User: The target is a flavin reductase family protein from the Terrabacteria group.

Target sequence: MEKRAIELNRLDLQPFSAFDPDGLLLVVGESVEKANVMTIGWGTFGIMWRKPVVMAMVRPTRYTWEFISEAADFTVNWLSSDKKDALQLCGTASGRDINKFAAAGLHPVQAGKVSSPILEESVLSLECRIIYKDLLRPEQFIDPLLELHYGQKDYHGLFYGEVVAATGTSAFLRKDEKDCTALHAD

Starting nanobody, numbered sequentially along its chain: QVQLVESGGGLVQAGGSLRLSCAASGRISSRSNFGWFRQAPGKEREFVAVVSWSSGITDYAHSVKGRFTISRDNAKNTVYLQMNSLKPEDTAVYYCAVNNIGYDDRGEFYWGQGTQVTVSS

This is the structural model for those sequences.
């Protein structure tokens, strides 16, 4: 499957089907040799601060926290539907215990704009510079059901990454031309 | 599919105690959290207590801390709420809920039918 650089004003993402049901792969590291991968099932895409942004959520109890809490960047990677076993492995196993790249048959490769690697097996990779981060504060929950996600008080960290590069297949190119020049003005 | 059945509600005088039970059927992920919620007439549903299914770590709403205790019995697929020093303002329908959390932190919420607790002065 042929991949190419995608101009951000041409990128077509489906926000309500990207994370759910299969998840995406978050990769964080200083290099191909010093990186971790985990499956993420929650996040958002959009425009914030006049920038294209991915927000990724990571619990402080996950091994990935040790990477992302001090990181300058991350990548978000889509796999094809025939790789659900890799997504399940990266969501259930800890990088503390095993090399998840090797166990899942994933090959990290150097990214174009960030230190965190992208995945050879991805059908789309977004390279993201972290520009803001926060912690969920339970006193701000208006819907009390949200507490049921946090029985161990492991409220997610929120990591906002400016998308600085995208590489993917033609499936992620916008069908209809829309004016996305505001994303590039700055 | 998960089903939850509450029991143990009733009428009690202020200062008294009740123990609620929530029996779960179906497969419960080890990553799941169980909670108790309550809703008084004309009020919004409020959080009461939560317990982690695997670790047994608990948390409580400020209004019940020190008086209520949530616990679980993994072998019986059951969660309890021990309510001591009951006050008239504790009068509500009490609901058991579970967030059956999967590998990607997604959850599926299931609710019991509710059990009435009435605290008379």
């Amino acid at each position: 499957m042929e991949k190419r650089a995608i101009e951000l004003n041409r990128l077509d993402l489906q926000p309500f089907s990207a994370f759910d049901p299969d998840g995406l792969l978050l990769v964080v590291g200083e290099s191909v040799e010093k990186a971790n991968v985990m499956t993420i099932g929650w996040g958002t895409f959009g425009i914030m601060w006049r920038k294209p942004v991915v927000m990724a959520m990571v619990r402080p109890t996950r091994y990935t926290w040790e990477f992302i809490s001090e990181a300058a960047d991350f990548t978000v990677n889509w796999l094809s539907s025939d790789k659900k076993d890799a997504l399940q492995l990266c969501g259930t196993a800890s990088g503390r215990d095993i090399n998840k790249f090797a166990a899942a048959g994933l090959h990290p490769v150097q990214a174009g704009k960030v230190s965190s690697p992208i995945l050879e097996e991805s059908v789309l990779s977004l390279e993201c510079r972290i520009i803001y981060k926060d912690l969920l504060r339970p006193e701000q929950f208006i819907d009390p059901l949200l507490e049921l996600h946090y029985g161990q008080k492991d409220y997610h960290g929120l990591f906002y990454g400016e998308v600085v590069a995208a590489t993917g297949t033609s499936a992620f190119l916008r069908k209809d031309e829309k004016d996305c020049t505001a994303l590039h003005a700055d | 599919q998960v089903q939850l059945v509450e029991s143990g509600g009733g009428l009690v005088q202020a200062g008294g105690s009740l123990r609620l039970s929530c029996a779960a059927s179906g497969r419960i992920s080890s990553r799941s959290n169980f909670g108790w919620f309550r809703q008084a007439p004309g009020k919004e549903r409020e959080f009461v207590a939560v317990v982690s299914w695997s670790s047994g770590i608990t948390d409580y709403a400020h209004s019940v801390k020190g008086r209520f205790t949530i616990s679980r019995d993994n072998a019986k697929n059951t969660v309890y709420l021990q309510m001591n020093s009951l006050k008239p303002e504790d009068t509500a329908v009490y609901y058991c809920a579970v967030n059956n959390i999967g590998y990607d932190d997604r959850g599926e919420f299931y609710w019991g039918q509710g059990t009435q607790v009435t605290v008379s002065s």

Nothing here has been measured: the structures and the outcomes all come from computer prediction.

What does proline in place of the binder's Gly102 do? This CDR3 glycine has no stable contact with the target.

Reply: The mutant ranks lower than the starting design, which remains the baseline. Proline finds no contact either, so contacts don't explain the drop. Its ring may restrict a backbone that needs glycine's freedom.

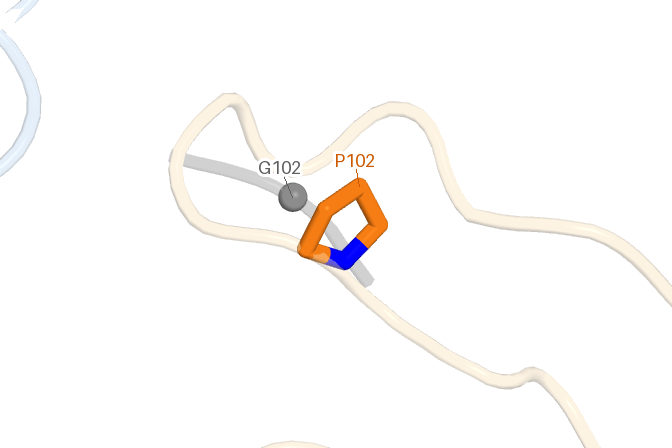
Proline in place of Gly102, with no target residue near enough to draw; close-ups show old side chains in gray, new ones in orange and target residues in blue. Dashes in these pictures mark polar contacts in a single prediction; the description keeps to bonds found in a majority of the models.

User: What about arginine in place of Phe34 and valine in place of Ile57? In CDR1, Phe34 grazes the target's Leu148, while Ile57 in CDR2 rests against its Gln152.

Reply: The ranking is essentially unchanged, and the baseline stays. Both new residues keep the old contacts, which may be why. The binder's Asn33 and Ser52 add contacts along target residues 149 to 152, with no net benefit.

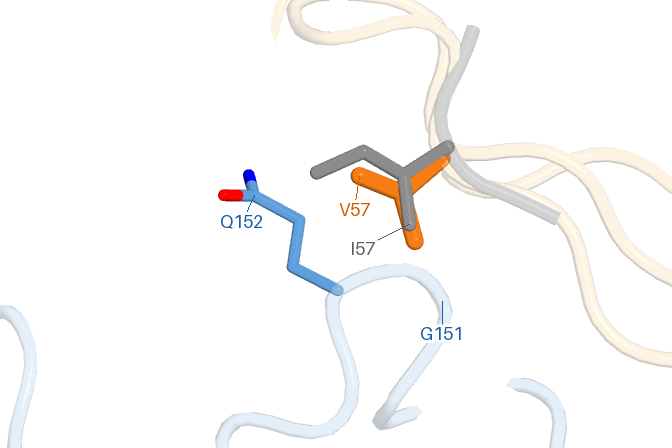
Valine in place of Ile57, with target Gly151 and Gln152.

User: And tryptophan in place of Val50, a CDR2 residue lying against the target's Gly151?

Reply: That ranks far lower, and the complex can no longer be placed reliably. Valine sits close to the target's backbone, where a bulky indole probably has no room.

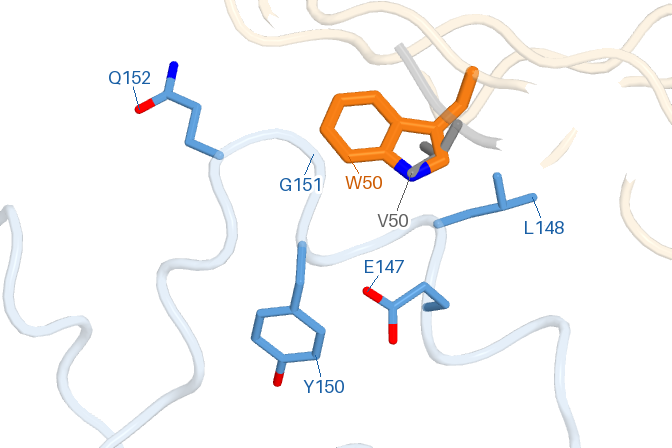
Tryptophan in place of Val50, with target Glu147, Leu148, Tyr150, Gly151 and Gln152.

User: Suppose CDR3 takes phenylalanine in place of Tyr103 and arginine in place of Gly107. The tyrosine touches the target's Thr92, and the glycine has no lasting partner.

Reply: This mutant falls far below the baseline, with no dependable docked position. Losing the hydroxyl could matter, as could crowding the loop with arginine, but the two effects can't be separated.

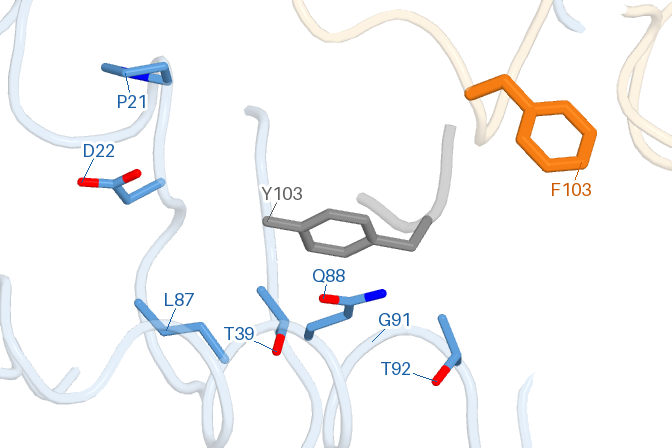
Phenylalanine in place of Tyr103, overlaid on the earlier design's pose, with target Asp22, Thr39, Leu87, Gln88, Gly91 and Thr92.

User: How about valine in place of Ala97 with glutamine in place of Asp105, both in CDR3? Ala97 skims the target's Leu148. Asp105 forms a salt bridge with its Arg59 and a hydrogen bond with its His156.

Reply: It ranks lower, and its placement on the target is uncertain. Neutral glutamine cannot form the salt bridge, a plausible cause, although the larger valine may contribute.

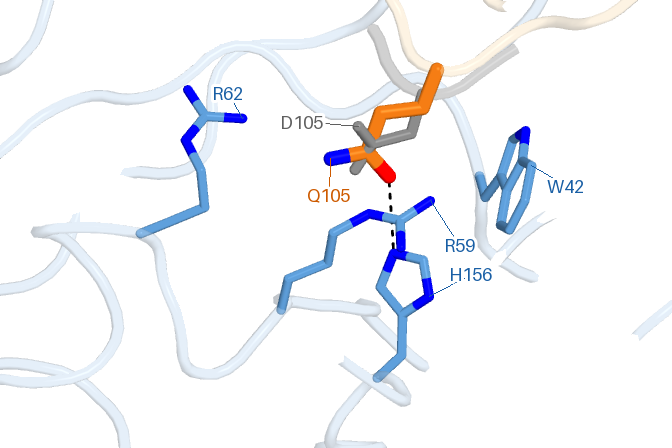
Glutamine in place of Asp105, with target Trp42, Arg59, Arg62 and His156.

User: What if glutamine in place of Asp105 comes with serine in place of Asn33? That CDR1 asparagine hydrogen-bonds to the backbone of target Leu148 and lies against Gly151.

Reply: The pair ranks far lower, again without a trustworthy pose. Serine may be too short to reach that backbone, which would weaken a second polar anchor along with the salt bridge.

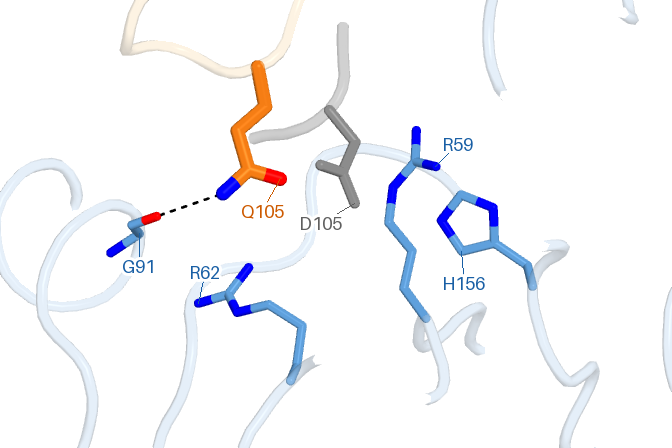
Glutamine in place of Asp105, with target Arg59, Arg62, Gly91 and His156.

User: And lysine in place of Asn33, with its bond to the target's Leu148 backbone, as the only edit?

Reply: This single edit puts the mutant far lower, and no arrangement is predicted with confidence. A long, charged side chain probably fits poorly where a compact amide meets the end of the target's helix.

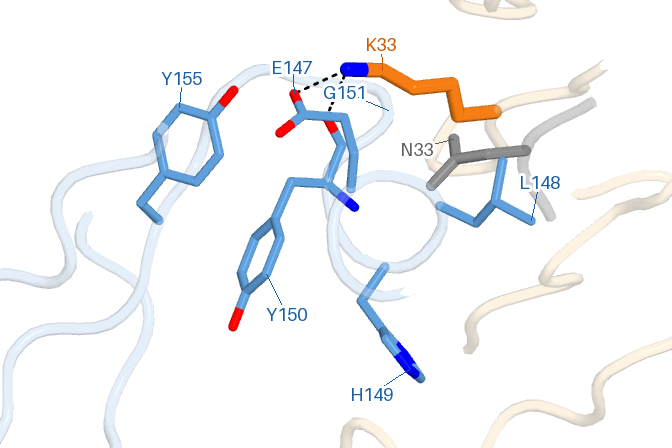
Lysine in place of Asn33, with target Glu147 through Gly151 and Tyr155.

User: What happens with threonine in place of Asp104 and glycine in place of Arg106? In CDR3, Asp104 brushes the target's Thr39 and Gly41, and Arg106 hydrogen-bonds to the backbone of its Pro21.

Reply: The mutant ranks higher and becomes the baseline. Thr104 settles against target Gly41 with a backbone-to-backbone hydrogen bond, while Gly106 only grazes Trp42. The binder's Tyr103 leaves target Thr92 for Thr39 and Asp22, bonding to the latter's backbone. The loop seems to seat more closely, though neither edit can be credited alone.

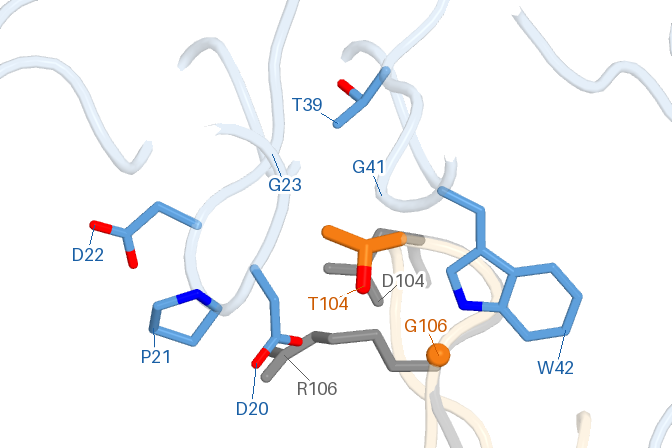
Threonine in place of Asp104 and glycine in place of Arg106, with target Asp20 through Gly23, Thr39, Gly41 and Trp42.

User: On this baseline, Asn33 bonds to the target's Leu148 backbone and touches Leu148 and Gly151. What does glutamine in place of Asn33 do?

Reply: It ranks far lower. Glutamine keeps only the Gly151 contact. The amide is the same, so one extra methylene apparently carries it out of position for the hydrogen bond.

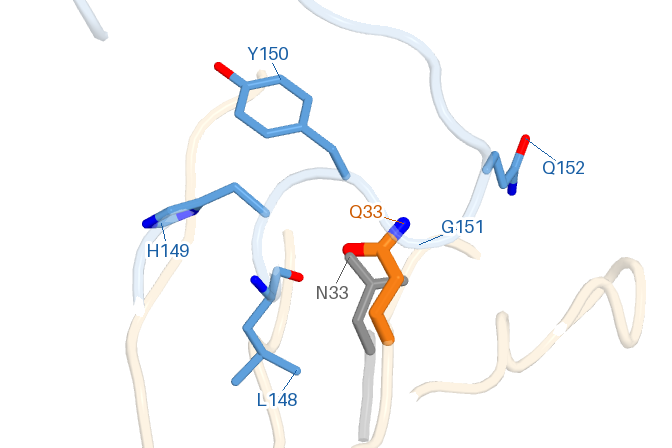
Glutamine in place of Asn33, with target Leu148 through Gln152.

User: How do threonine in place of Ser55 and leucine in place of Asn99 fare? Ser55 in CDR2 just reaches the target's Gln152. Asn99 in CDR3 touches its Leu148 and hydrogen-bonds to its His149.

Reply: Together they rank higher, and both carry into the baseline. Thr55 remains peripheral, while Leu99 lies against Leu148 and His149. The binder's Asp105 gains contact with target Trp42 and a bond to His156, but loses a salt bridge to Arg62, and binder Ser52 loses its bond to Gln152. Nonpolar packing on the helix is a likely source of the gain, though leucine isn't tested alone.

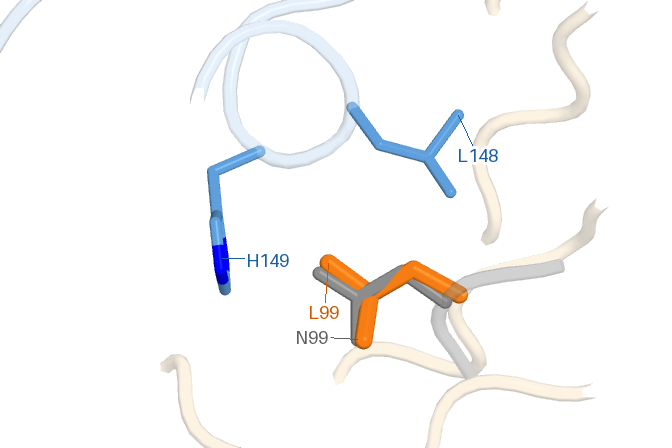
Leucine in place of Asn99, with target Leu148 and His149.

User: Consider glycine in place of Ser54 and tryptophan in place of Phe109. Ser54 in CDR2 grazes the target's Gln152, and Phe109 in CDR3 covers its Leu145, Leu148 and His149.

Reply: The result ranks far below the baseline. Gly54 loses its light contact, but Trp109 touches the same three residues, so the contacts explain little. The larger ring may fit awkwardly, or glycine may loosen CDR2.

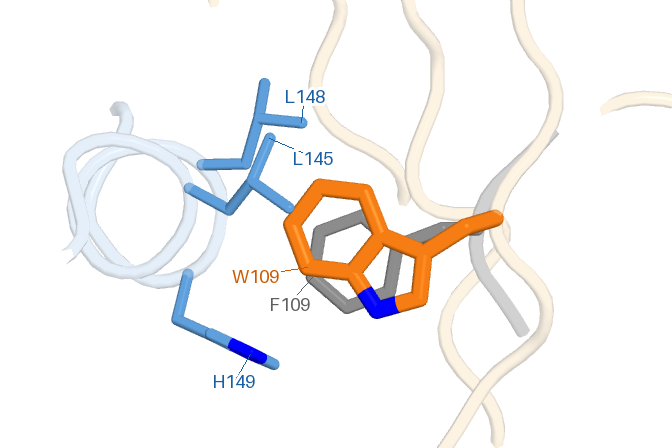
Tryptophan in place of Phe109, with target Leu145, Leu148 and His149.

User: What about threonine in place of both Tyr103 and Phe109? Tyr103 now bonds to the backbone of target Asp22 and touches Asp22, Thr39, Leu87, Gln88 and Gly91. Phe109 lies on the Leu148 helix.

Reply: This one ranks lower. Thr103 reaches only target Gln88, Gly91 and Thr92, and Thr109 scarcely meets Leu148. The binder's Phe37 also loses target Pro144. Two small polar residues probably leave too much surface uncovered.

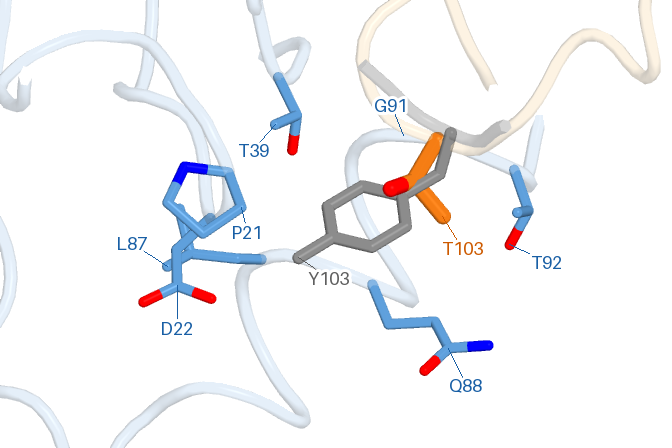
Threonine in place of Tyr103, with target Asp22, Thr39, Leu87, Gln88, Gly91 and Thr92.

User: And aspartate in place of Arg31 with glutamine in place of Tyr103? Arg31 in CDR1 sits near the target's like-charged Arg59 and Arg62, while Tyr103 spans from its Asp22 to its Gly91.

Reply: The mutant ranks far lower. Asp31 finds no steady partner, and Gln103 touches only target Gly91 and Thr92. Binder Thr104 gains target Thr39 and Asp105 regains the Arg62 salt bridge. These gains and the relieved repulsion may be outweighed by losing tyrosine's reach.

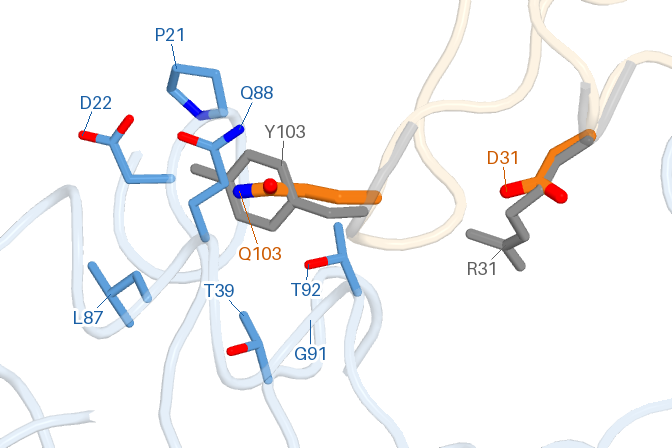
Glutamine in place of Tyr103 and aspartate in place of Arg31, with target Asp22, Thr39, Leu87, Gln88, Gly91 and Thr92.

User: What if threonine in place of Tyr103, the residue bonded to target Asp22, comes with arginine in place of Gly106, which grazes target Trp42?

Reply: Far lower is where that ranks. Arg106 meets target Pro21 and forms a salt bridge with Asp20, but Thr103 hardly touches Gln88 and Gly91, and binder Thr104 loses its backbone bond to Gly41. The new charge pair seems a poor trade for a well-seated loop.

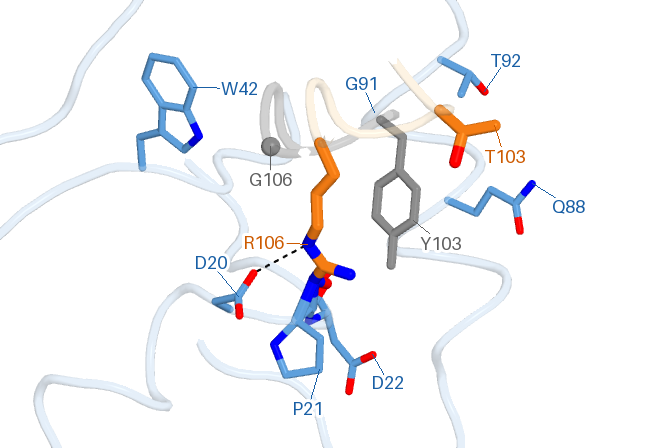
Threonine in place of Tyr103 and arginine in place of Gly106, with target Asp20, Pro21, Asp22, Trp42, Gln88 and Gly91.

User: Val50 now rests on the target's Leu148 and Gly151. How does arginine in place of Val50 do?

Reply: It ranks far lower, despite forming a salt bridge with target Glu147 and hydrogen bonds to Tyr155 and the Tyr150 backbone. The Leu148 contact goes, and the binder's framework residues Phe37 and Phe47 lose target Pro144 and Glu147, respectively. As with tryptophan, the side chain is probably too large, here prying the framework away from the helix.

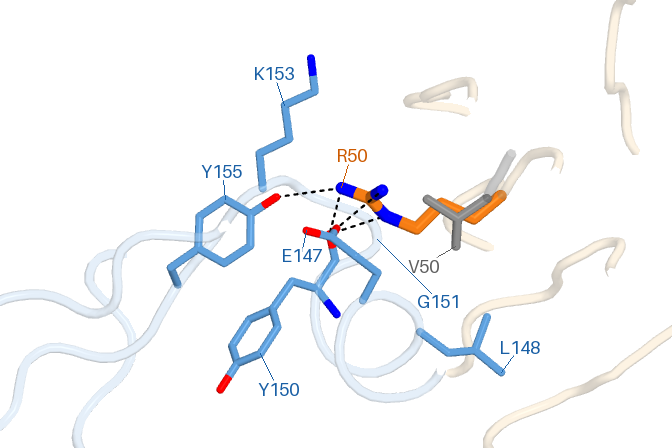
Arginine in place of Val50, with target Glu147, Leu148, Tyr150, Gly151, Lys153 and Tyr155.

User: What about isoleucine in place of Phe109, the ring over the target's Leu145, Leu148 and His149?

Reply: The mutant ranks higher and is the new baseline. Ile109 touches only Leu148, while binder Ser52 gains contact with target Gln152. The contacts alone don't account for the improvement. A compact nonpolar side chain may let the helix sit more comfortably, consistent with the lower-ranking mutants carrying bulky tryptophan or polar threonine, though both had second edits.

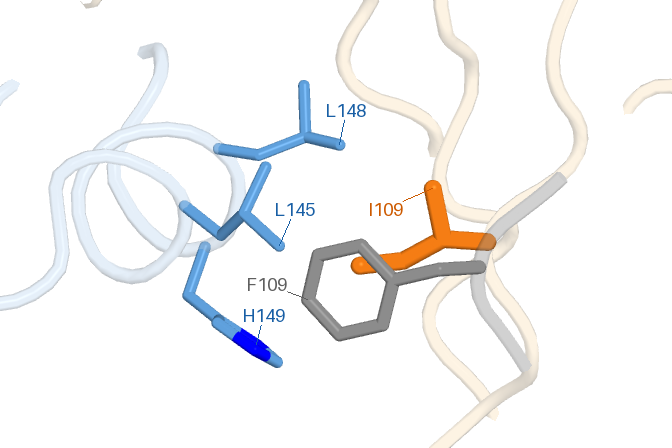
Isoleucine in place of Phe109, with target Leu145, Leu148 and His149.

User: Suppose we use asparagine in place of both Phe34 and Asp105. Phe34 skims the target's Leu148. Asp105 touches its Trp42, pairs with its Arg59 and bonds to its His156.

Reply: That ranks far lower. Asn34 still skims Leu148. Asn105 keeps Trp42, but has only a hydrogen bond to Arg59 and none to His156. Losing the charge is a likely cause, although removing Phe34 could also disturb the nanobody's core.

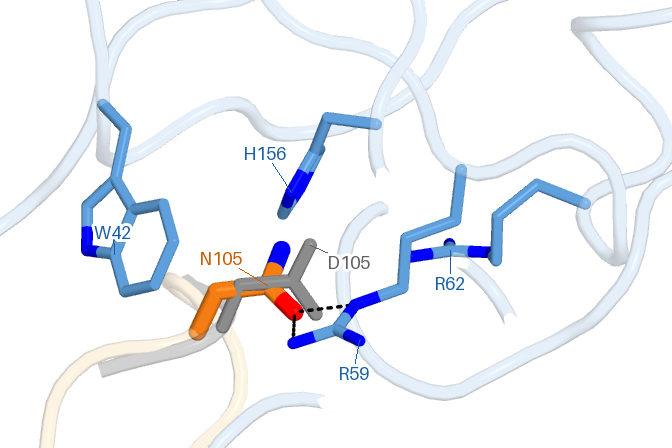
Asparagine in place of Asp105, with target Trp42, Arg59, Arg62 and His156.

User: And histidine in place of Gly35 with valine in place of Ile57? Gly35 in CDR1 just meets the target's Leu148, and Ile57 lies against its Gln152.

Reply: The mutant drops far lower in rank. His35 presses on Leu148 and Val57 loses Gln152. Binder Asp105 gains contacts with target Met38, Arg59 and Arg62, but binder Asn33 loses its bonds to the Leu148 and His149 backbone. Valine was tolerated in an earlier pair, so histidine crowding the helix is the likelier cause.

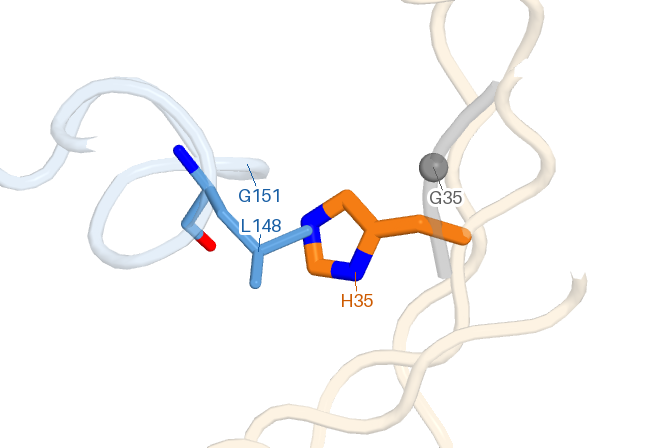
Histidine in place of Gly35, with target Leu148 and Gly151.

User: Which design is best overall?

Reply: The baseline carrying Thr55, Leu99, Thr104, Gly106 and Ile109. It ranks far higher than the start, and its interface is predicted with confidence.

Its sequence: QVQLVESGGGLVQAGGSLRLSCAASGRISSRSNFGWFRQAPGKEREFVAVVSWSTGITDYAHSVKGRFTISRDNAKNTVYLQMNSLKPEDTAVYYCAVLNIGYTDGGEIYWGQGTQVTVSS

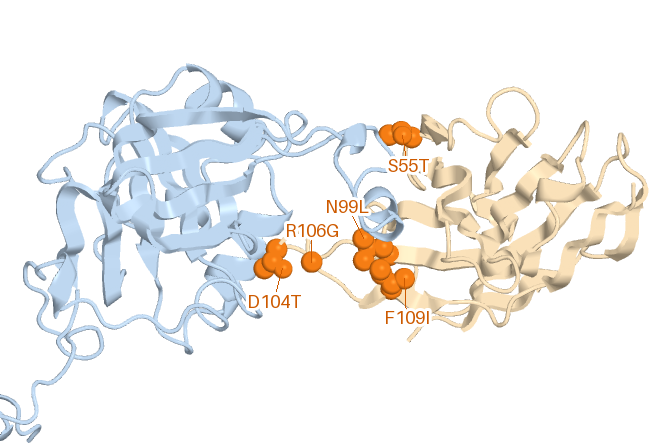
The whole final complex, with the target pale blue, the binder pale orange and side chains that differ from the start as orange spheres.

User: What does this target want from a binder?

Reply: The predictions favor a close, mostly nonpolar fit around the target's helix from Pro144 to His149. The binder's framework residues Phe37, Phe47 and Trp111 line it, along with a small valine at 50 and aliphatic side chains at 99 and 109. Binder position 33 needs asparagine's short amide to bond to the helix backbone, and 35 probably needs to stay tiny.

At the second patch, the predictions favor a CDR3 with tyrosine at 103 reaching target Asp22, threonine at 104 against Gly41, aspartate at 105 paired with Arg59, and glycine at 106. That evidence comes from combined edits, so individual contributions are less certain.

Avoid large side chains at binder positions 33, 35 and 50, proline at 102, and replacements that give up Tyr103's reach or Asp105's charge. In these predictions, a new salt bridge does not make up for disturbing the existing fit.